User: What surface does this 87-residue minibinder cover on its target, a DUF7793 domain-containing protein from Nannocystis?

Target: MPFFYEEATTPQNRPLLRILARDEVTLADAEGLGARIEVGAPNHRWRILSIVEKGTEYSAGARKYFPSLQPKYGAIAVVVTSPIVRAAINMMMRLTGQAPNLRLFTTEAEGLAWLDELEI

Starting binder: SDEEKIKRVAEYFVEVAKEIKGFDPNNPVSLVLITDSDFAKAAKKVAKRRPDEFTEEFQKEIIKEAEEIDDNGAAKELKKLFKKIFQ

Predicted structure:
Amino acid sequence: MPFFYEEATTPQNRPLLRILARDEVTLADAEGLGARIEVGAPNHRWRILSIVEKGTEYSAGARKYFPSLQPKYGAIAVVVTSPIVRAAINMMMRLTGQAPNLRLFTTEAEGLAWLDELEI
Amino acid sequence: SDEEKIKRVAEYFVEVAKEIKGFDPNNPVSLVLITDSDFAKAAKKVAKRRPDEFTEEFQKEIIKEAEEIDDNGAAKELKKLFKKIFQ
């Protein structure tokens, strides 16, 4: 399983879904996350802290599916350790704009702090 | 202008991302799904498709903008990647 889930709370005691992503994330894995956060599901509109291990891969199906999840989570902090990937994403966001409920971080602590401050 | 150079570099990264299956260039969520291995393969394809546009001058511009975005590690890794593309 490429996703490891942990239900937690932020420092201000707000519900948080922590996800560790590694290996290969398939469409079925992405749909599994979707089922957790769908309308009426336990983690619907929760804050998500996603830690992406170096070497993680996404199938084409997963990449196509994930954008549909944006209305189903409250906010997502994505922790990425690759310098090239971070630079590329930040540069491209200058052209495409940023989603207000999604941000990239270098550390888990920074991502958690951002999620804790957000008003959802 | 400097803004045109920044835009051209950003467009290069978007072009690289478009070589990754399942990427949606109009959705910021798709952008955060780029990985190291997919980026390296896609960057090689883009560079080889239009080698006349992937000049040493343009490579230096890409590296410069990546370094200014904040991470000296990105510049070092991009230099290594660009060296390998034509080996």

Advisor: It covers a largely hydrophobic helical stretch from target Pro83 to Leu95, including Met91 and Met92, and a neighbouring patch around target Tyr58, Arg63 and Phe66. All structures and binding effects here are computed, not measured. Each round is compared with the reference, the best design so far, initially the starting binder.

User: After the G73F swap, does predicted binding go down?

Advisor: No, it stays about level. Binder Gly73, in a loop, only grazes target Pro83. Phenylalanine rests against that proline, but the added contact brings no clear benefit, and the swap is not kept.

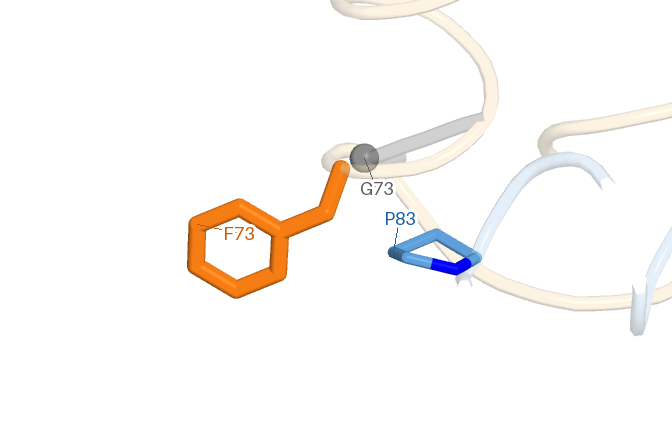
G73F beside target Pro83, with the old residue in gray, the new in orange and the target in blue. The close-ups each come from a single predicted structure, whose polar contacts are dashed; only those that persist from model to model count as bonds in the text.

User: Do K7V and I20E together make a better or a worse binder?

Advisor: A far worse one is predicted, so neither is kept. Binder position 7, in helix 1, only brushes target Leu95 either way. The binder's loop residue Ile20 leans on target Arg63, whereas glutamate finds no steady partner, and binder Lys21 loses its backbone hydrogen bond to that arginine. Disturbing this loop may be the cost, though the swaps are not separated.

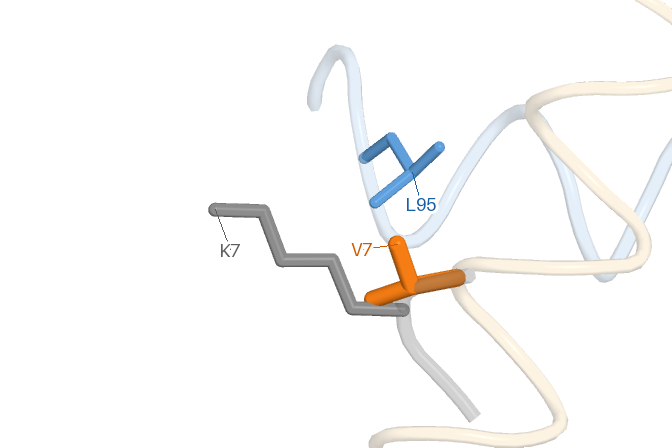
K7V beside target Leu95.

User: Does a variant with L33F and I69V bind less or more avidly than the reference?

Advisor: About equally, by prediction. In binder helix 2, Phe33 retains leucine's contacts with target Tyr58 and Phe66, trading Arg63 for Val52 and Val78. In binder helix 4, the shorter Val69 loses target Arg94 but gains a backbone hydrogen bond to Asn90. Gains and losses may cancel, and the reference stands.

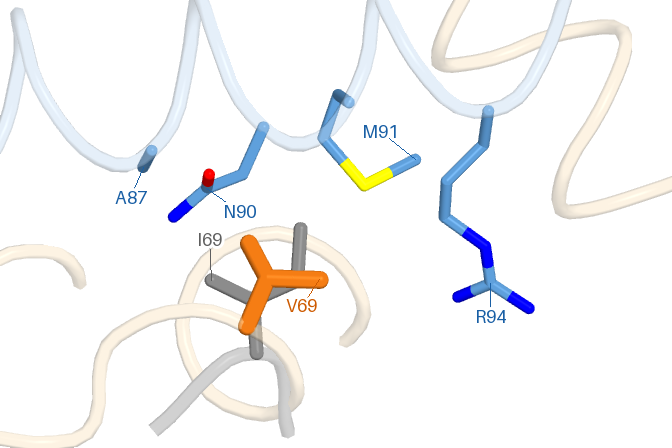
I69V with target Ala87, Asn90, Met91 and Arg94, the old binder overlaid on the new pose.

User: Rate D36N plus E65F as positive, negative or null for affinity.

Advisor: Strongly negative in the predictions, so both are dropped. In binder helix 3, Asn36 preserves aspartate's hydrogen bond to target Ser82. In binder helix 4, Phe65 lies against target Met91 and Arg94, where glutamate hardly reaches Met91. Elsewhere, binder Ile20, Ile34 and Thr35 lose contacts, suggesting a shifted fit that cannot be pinned on either swap.

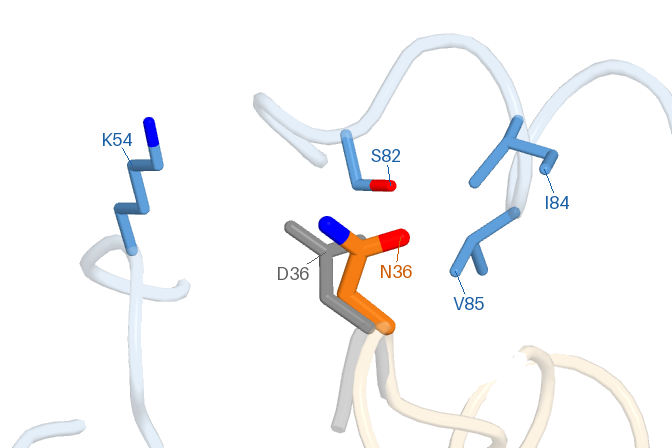
D36N among target Lys54, Ser82, Ile84 and Val85.

User: Is a variant with V9Y and L33W worse at binding than the reference?

Advisor: Yes, it is predicted to be worse, and is set aside. Binder Tyr9, in helix 1, meets target Met91 as valine does. Binder Trp33 still meets target Tyr58 and Phe66 and retains the backbone hydrogen bond to Arg63, but no longer nestles against that arginine. The larger rings may unsettle the fit, though either could be responsible.

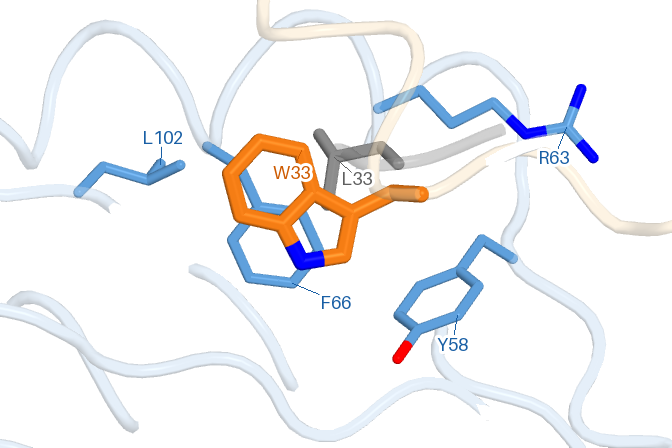
L33W with target Tyr58, Arg63, Phe66 and Leu102.

User: Suppose A10W is present. Does the design become a poorer binder?

Advisor: No, it is modelled as about as good as before. Binder Ala10, in helix 1, already touches target Met91 and Leu95. Tryptophan also reaches target Arg94, but binder Val14 loses target Met92, perhaps offsetting that. Alanine stays.

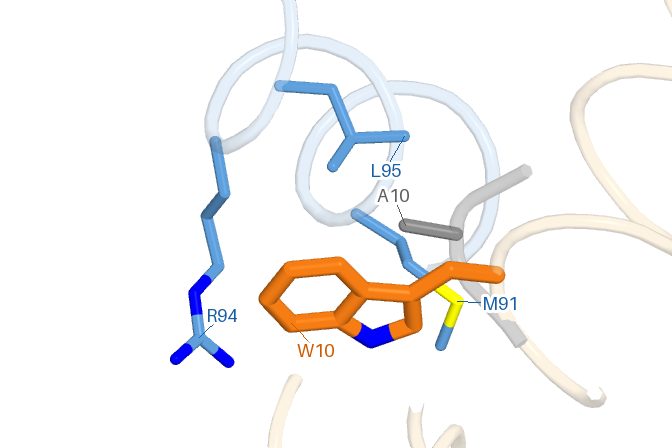
A10W with target Met91, Arg94 and Leu95.

User: With G73L, does binding go down?

Advisor: No, computed binding stays about level. Binder Leu73 makes fuller contact with target Pro83 than glycine does, and binder Asp70 gains a hydrogen bond to the backbone of target Ala87. As with phenylalanine, covering this proline seems to add little, so glycine remains.

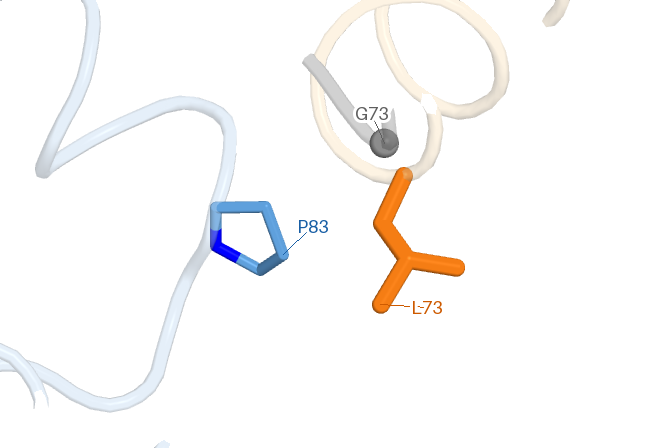
G73L beside target Pro83.

User: Does F13L make this a better or a worse binder?

Advisor: Neither; the prediction is comparable, and the reference holds. Binder Phe13, in helix 1, spans target Ala88, Met91 and Met92. Leucine gives up the alanine but keeps the methionines, suggesting that a smaller hydrophobic side chain can serve here.

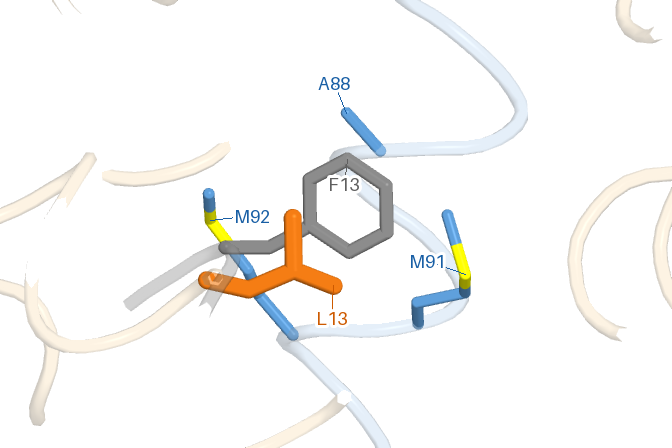
F13L with target Ala88, Met91 and Met92.

User: With L31I and D36E, does the design bind less or more avidly?

Advisor: Far more avidly, by prediction, and it becomes the reference. In binder helix 2, Ile31 keeps leucine's contacts with target Met92 and Met93 and adds Ile89 and Thr96. Binder Glu36 preserves aspartate's charge and its hydrogen bond to target Ser82. Isoleucine's branching may suit this hydrophobic surface, or glutamate's reach may ease the fit, but neither swap is isolated. The gain comes despite the loss of some contacts with target Arg63.

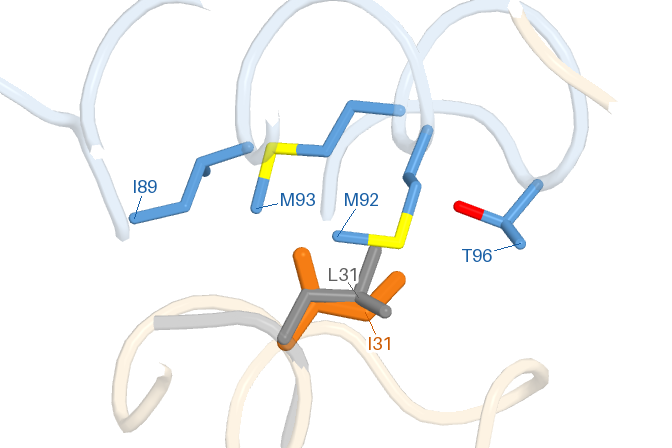
L31I among target Ile89, Met92, Met93 and Thr96.

User: Is I6M positive, negative or null for affinity?

Advisor: Negative, as modelled, so isoleucine stays. Binder Ile6, in helix 1, rests against target Arg94. Methionine adds target Met91, while binder Thr35 loses a hydrogen bond to target Glu57. That loss, or the cost of ordering a flexible side chain, may outweigh the new contact.

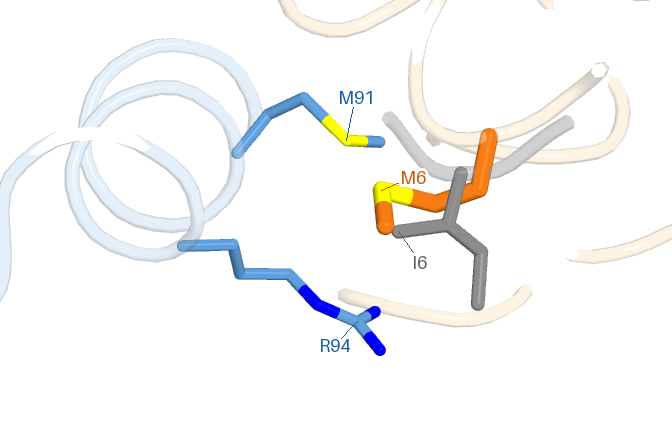
I6M with target Met91 and Arg94.

User: Is the F23L variant worse at binding than the reference?

Advisor: No, it is predicted to be better, and the swap is carried forward. This binder loop position switches from target Met92 to Arg63, and binder Leu33 regains its contact with that arginine. Arginine's hydrocarbon stem can support leucine side chains, which may explain the gain, although contacts around binder Pro28 also rearrange.

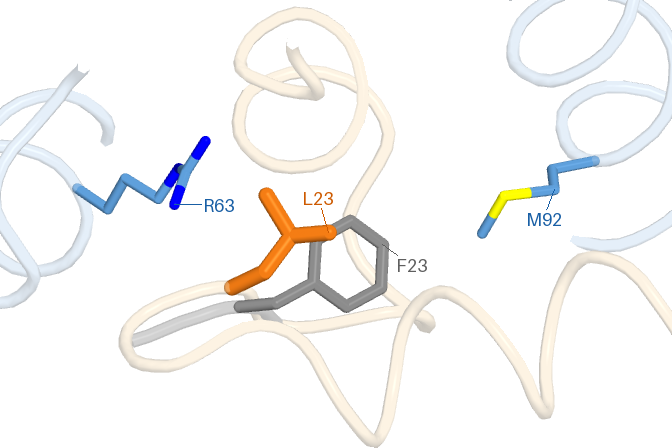
F23L with target Arg63 and Met92.

User: Suppose the binder carries E65Q. Is it poorer for that?

Advisor: No, it is expected to bind about as well. Binder Glu65 lies against target Met91 in this reference, while glutamine instead hydrogen-bonds to target Arg94. Binder Ala10 loses target Met91 and binder Leu23 loses target Arg63, possibly cancelling any benefit. The swap is not kept.

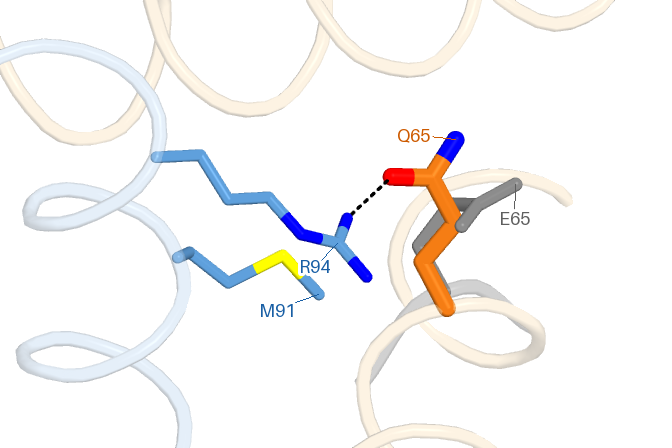
E65Q with target Met91 and Arg94.

User: On the current reference, does F13L send binding down?

Advisor: No, predicted binding again stays about level. Binder Leu13 keeps target Met91 and Met92 and lets go of Ala88. Its helix 1 neighbours also lose methionine contacts, so this face appears to tolerate some loosening. Phenylalanine remains.

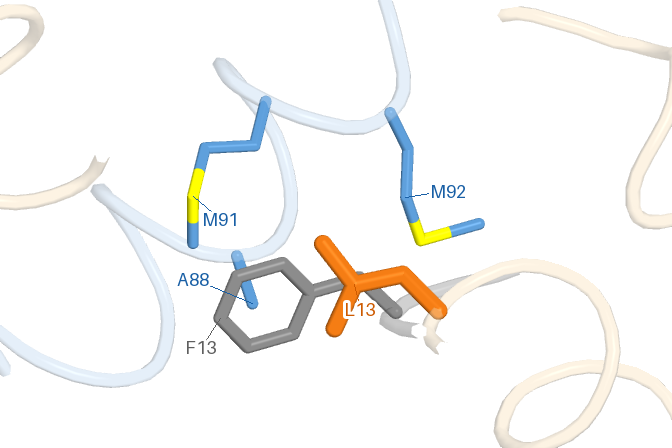
F13L beside target Ala88, Met91 and Met92.

User: Does L78I give a better or a worse binder?

Advisor: Neither; the two are modelled as comparable, and leucine stays. At this position in binder helix 5, both isomers offer a hydrophobic surface to target Ile84. Binder Glu77 slips off that residue at no evident cost.

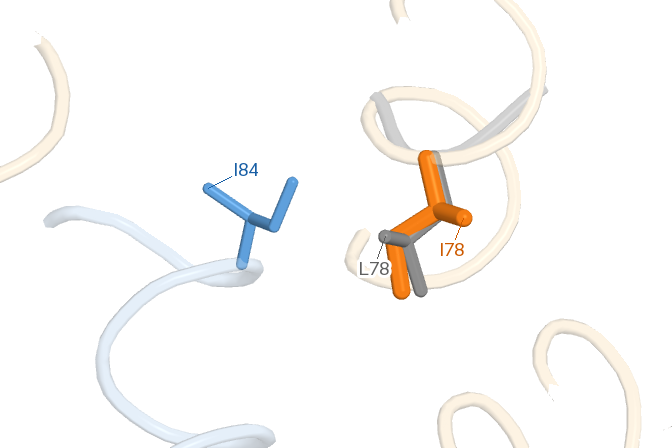
L78I beside target Ile84.

User: Does the K21L variant bind less or more avidly than the reference?

Advisor: Far less avidly, the predictions say, so lysine stays. The binder's loop residue Lys21 only skims target Ala60 and Arg63, and leucine skims just the arginine. Those faint contacts do not explain the drop. Binder Ile6, Val14 and Ile20 lose contacts while helix 2 gains some, hinting at an indirect shift.

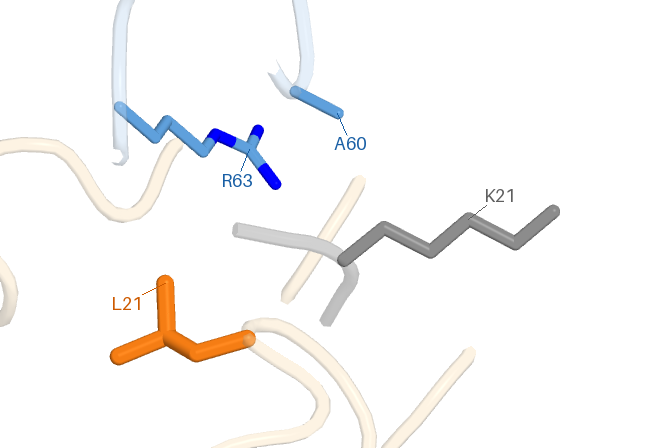
K21L near target Ala60 and Arg63.

User: Rate I34Y for affinity: positive, negative or null?

Advisor: Negative, by prediction, and it is dropped. The binder's loop residue Ile34 sits against target Val85 and Ile89. Tyrosine leaves Val85 and extends to target Ala88 and Met92, while binder Ala17 loses that methionine. The ring may be too bulky, or its hydroxyl too polar, for this spot.

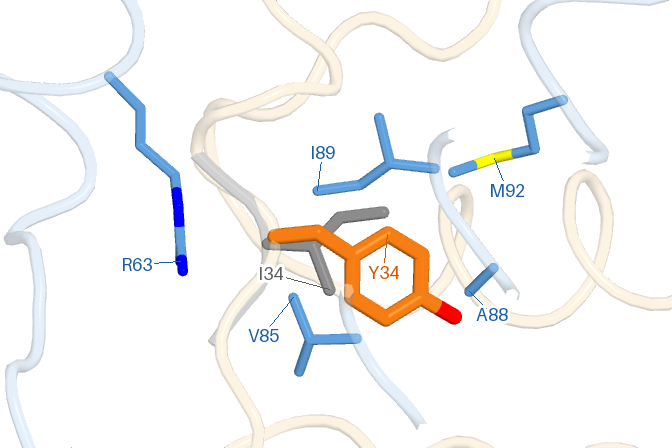
I34Y among target Arg63, Val85, Ala88, Ile89 and Met92.

User: Is I34L worse at binding than the reference?

Advisor: No, its computed binding is better, and it becomes the reference. Binder Leu34 touches target Val85 and Ile89 just as isoleucine does, so the contacts alone do not explain the gain. Given the tyrosine result, a plausible inference is that this site favors a medium aliphatic side chain, with leucine's shape fitting more comfortably.

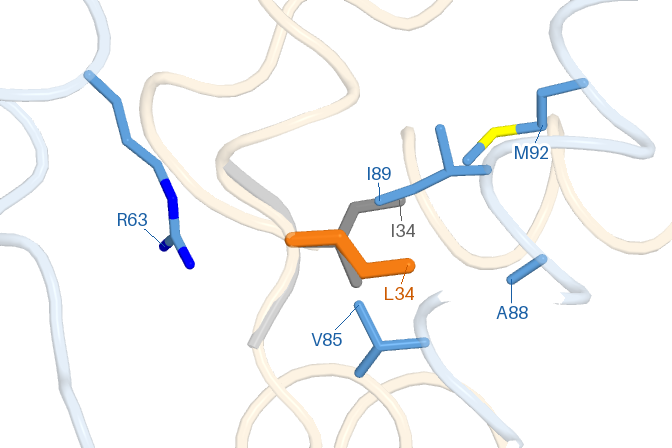
I34L among target Arg63, Val85, Ala88, Ile89 and Met92.

User: Suppose N27T is introduced. Does that make a poorer binder?

Advisor: Yes, a poorer one is predicted, so asparagine stays. Binder Asn27 only brushes target Pro67 and Thr96, and threonine makes no lasting contact. Asparagine often stabilizes the start of a helix, and this one sits in the loop just before helix 2, so the cost may lie within the binder.

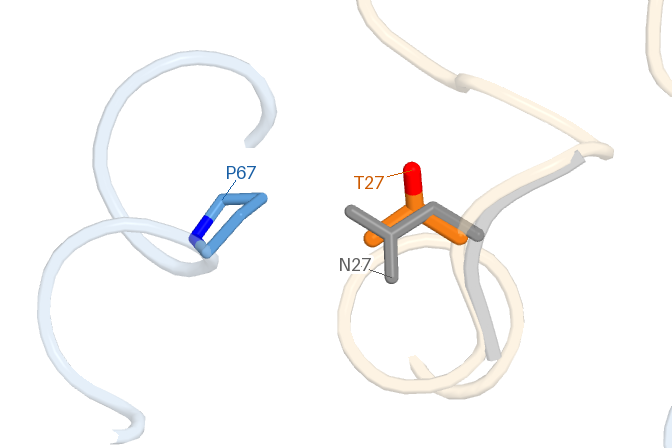
N27T near target Pro67.

User: After P28Y, does binding go down?

Advisor: Yes, predicted binding goes down, and proline stays. Binder Pro28, at the start of helix 2, rests against target Gln98. Tyrosine spreads across the target loop from Gly97 to Ala99, but the wider contact may not make up for losing proline's rigidity.

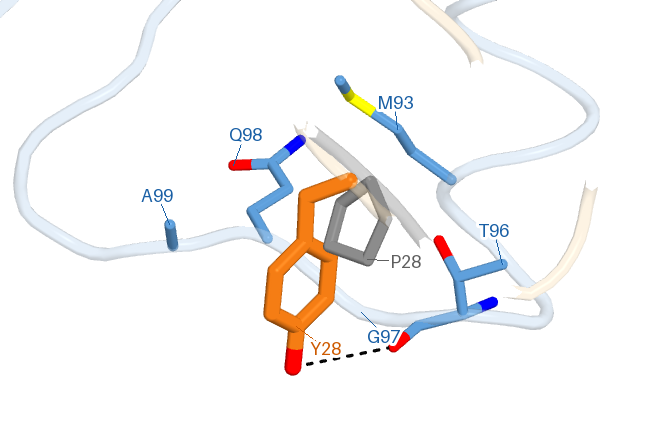
P28Y with target Met93, Thr96, Gly97, Gln98 and Ala99.

User: Which design is best overall, and what does this target want from a binder?

Advisor: The best carries F23L, L31I, I34L and D36E. It is predicted to bind far better than the starting design, with a confidently modelled interface.

Final binder: SDEEKIKRVAEYFVEVAKEIKGLDPNNPVSIVLLTESDFAKAAKKVAKRRPDEFTEEFQKEIIKEAEEIDDNGAAKELKKLFKKIFQ

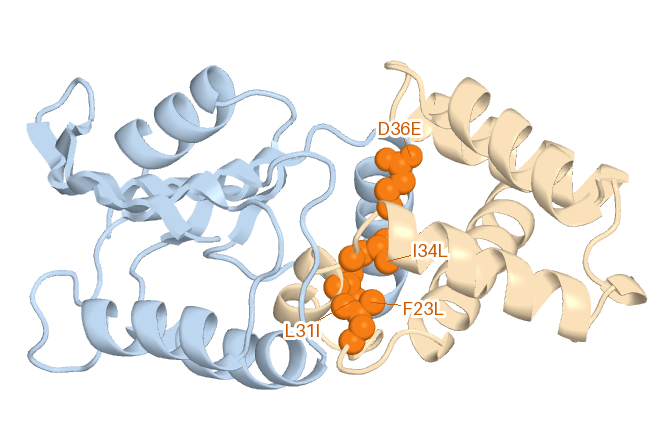
The final complex, with the target pale blue, the binder pale orange and the side chains changed from the start as orange spheres.

The predictions favor medium aliphatic side chains at the heart of the interface: binder Leu23 against target Arg63, binder Leu34 against target Val85 and Ile89, and binder Ile31 against target Ile89, Met92 and Met93. That isoleucine's benefit appears only together with binder Glu36, which hydrogen-bonds to target Ser82.

Around these, binder position 13 suits phenylalanine or leucine over target Met91 and Met92, and position 78 suits leucine or isoleucine over target Ile84. Binder Leu33 covers target Tyr58 and Phe66, while binder Asp38 and Asp70 form salt bridges with target Arg63 and Arg86, respectively.

The predictions also favor retaining binder Ile6, Lys21, Asn27, Pro28 and probably Ile20, even where their contacts look minor. They argue against tyrosine at binder position 34, and against adding bulk merely to touch more surface: on this target, shape appears to matter more than size.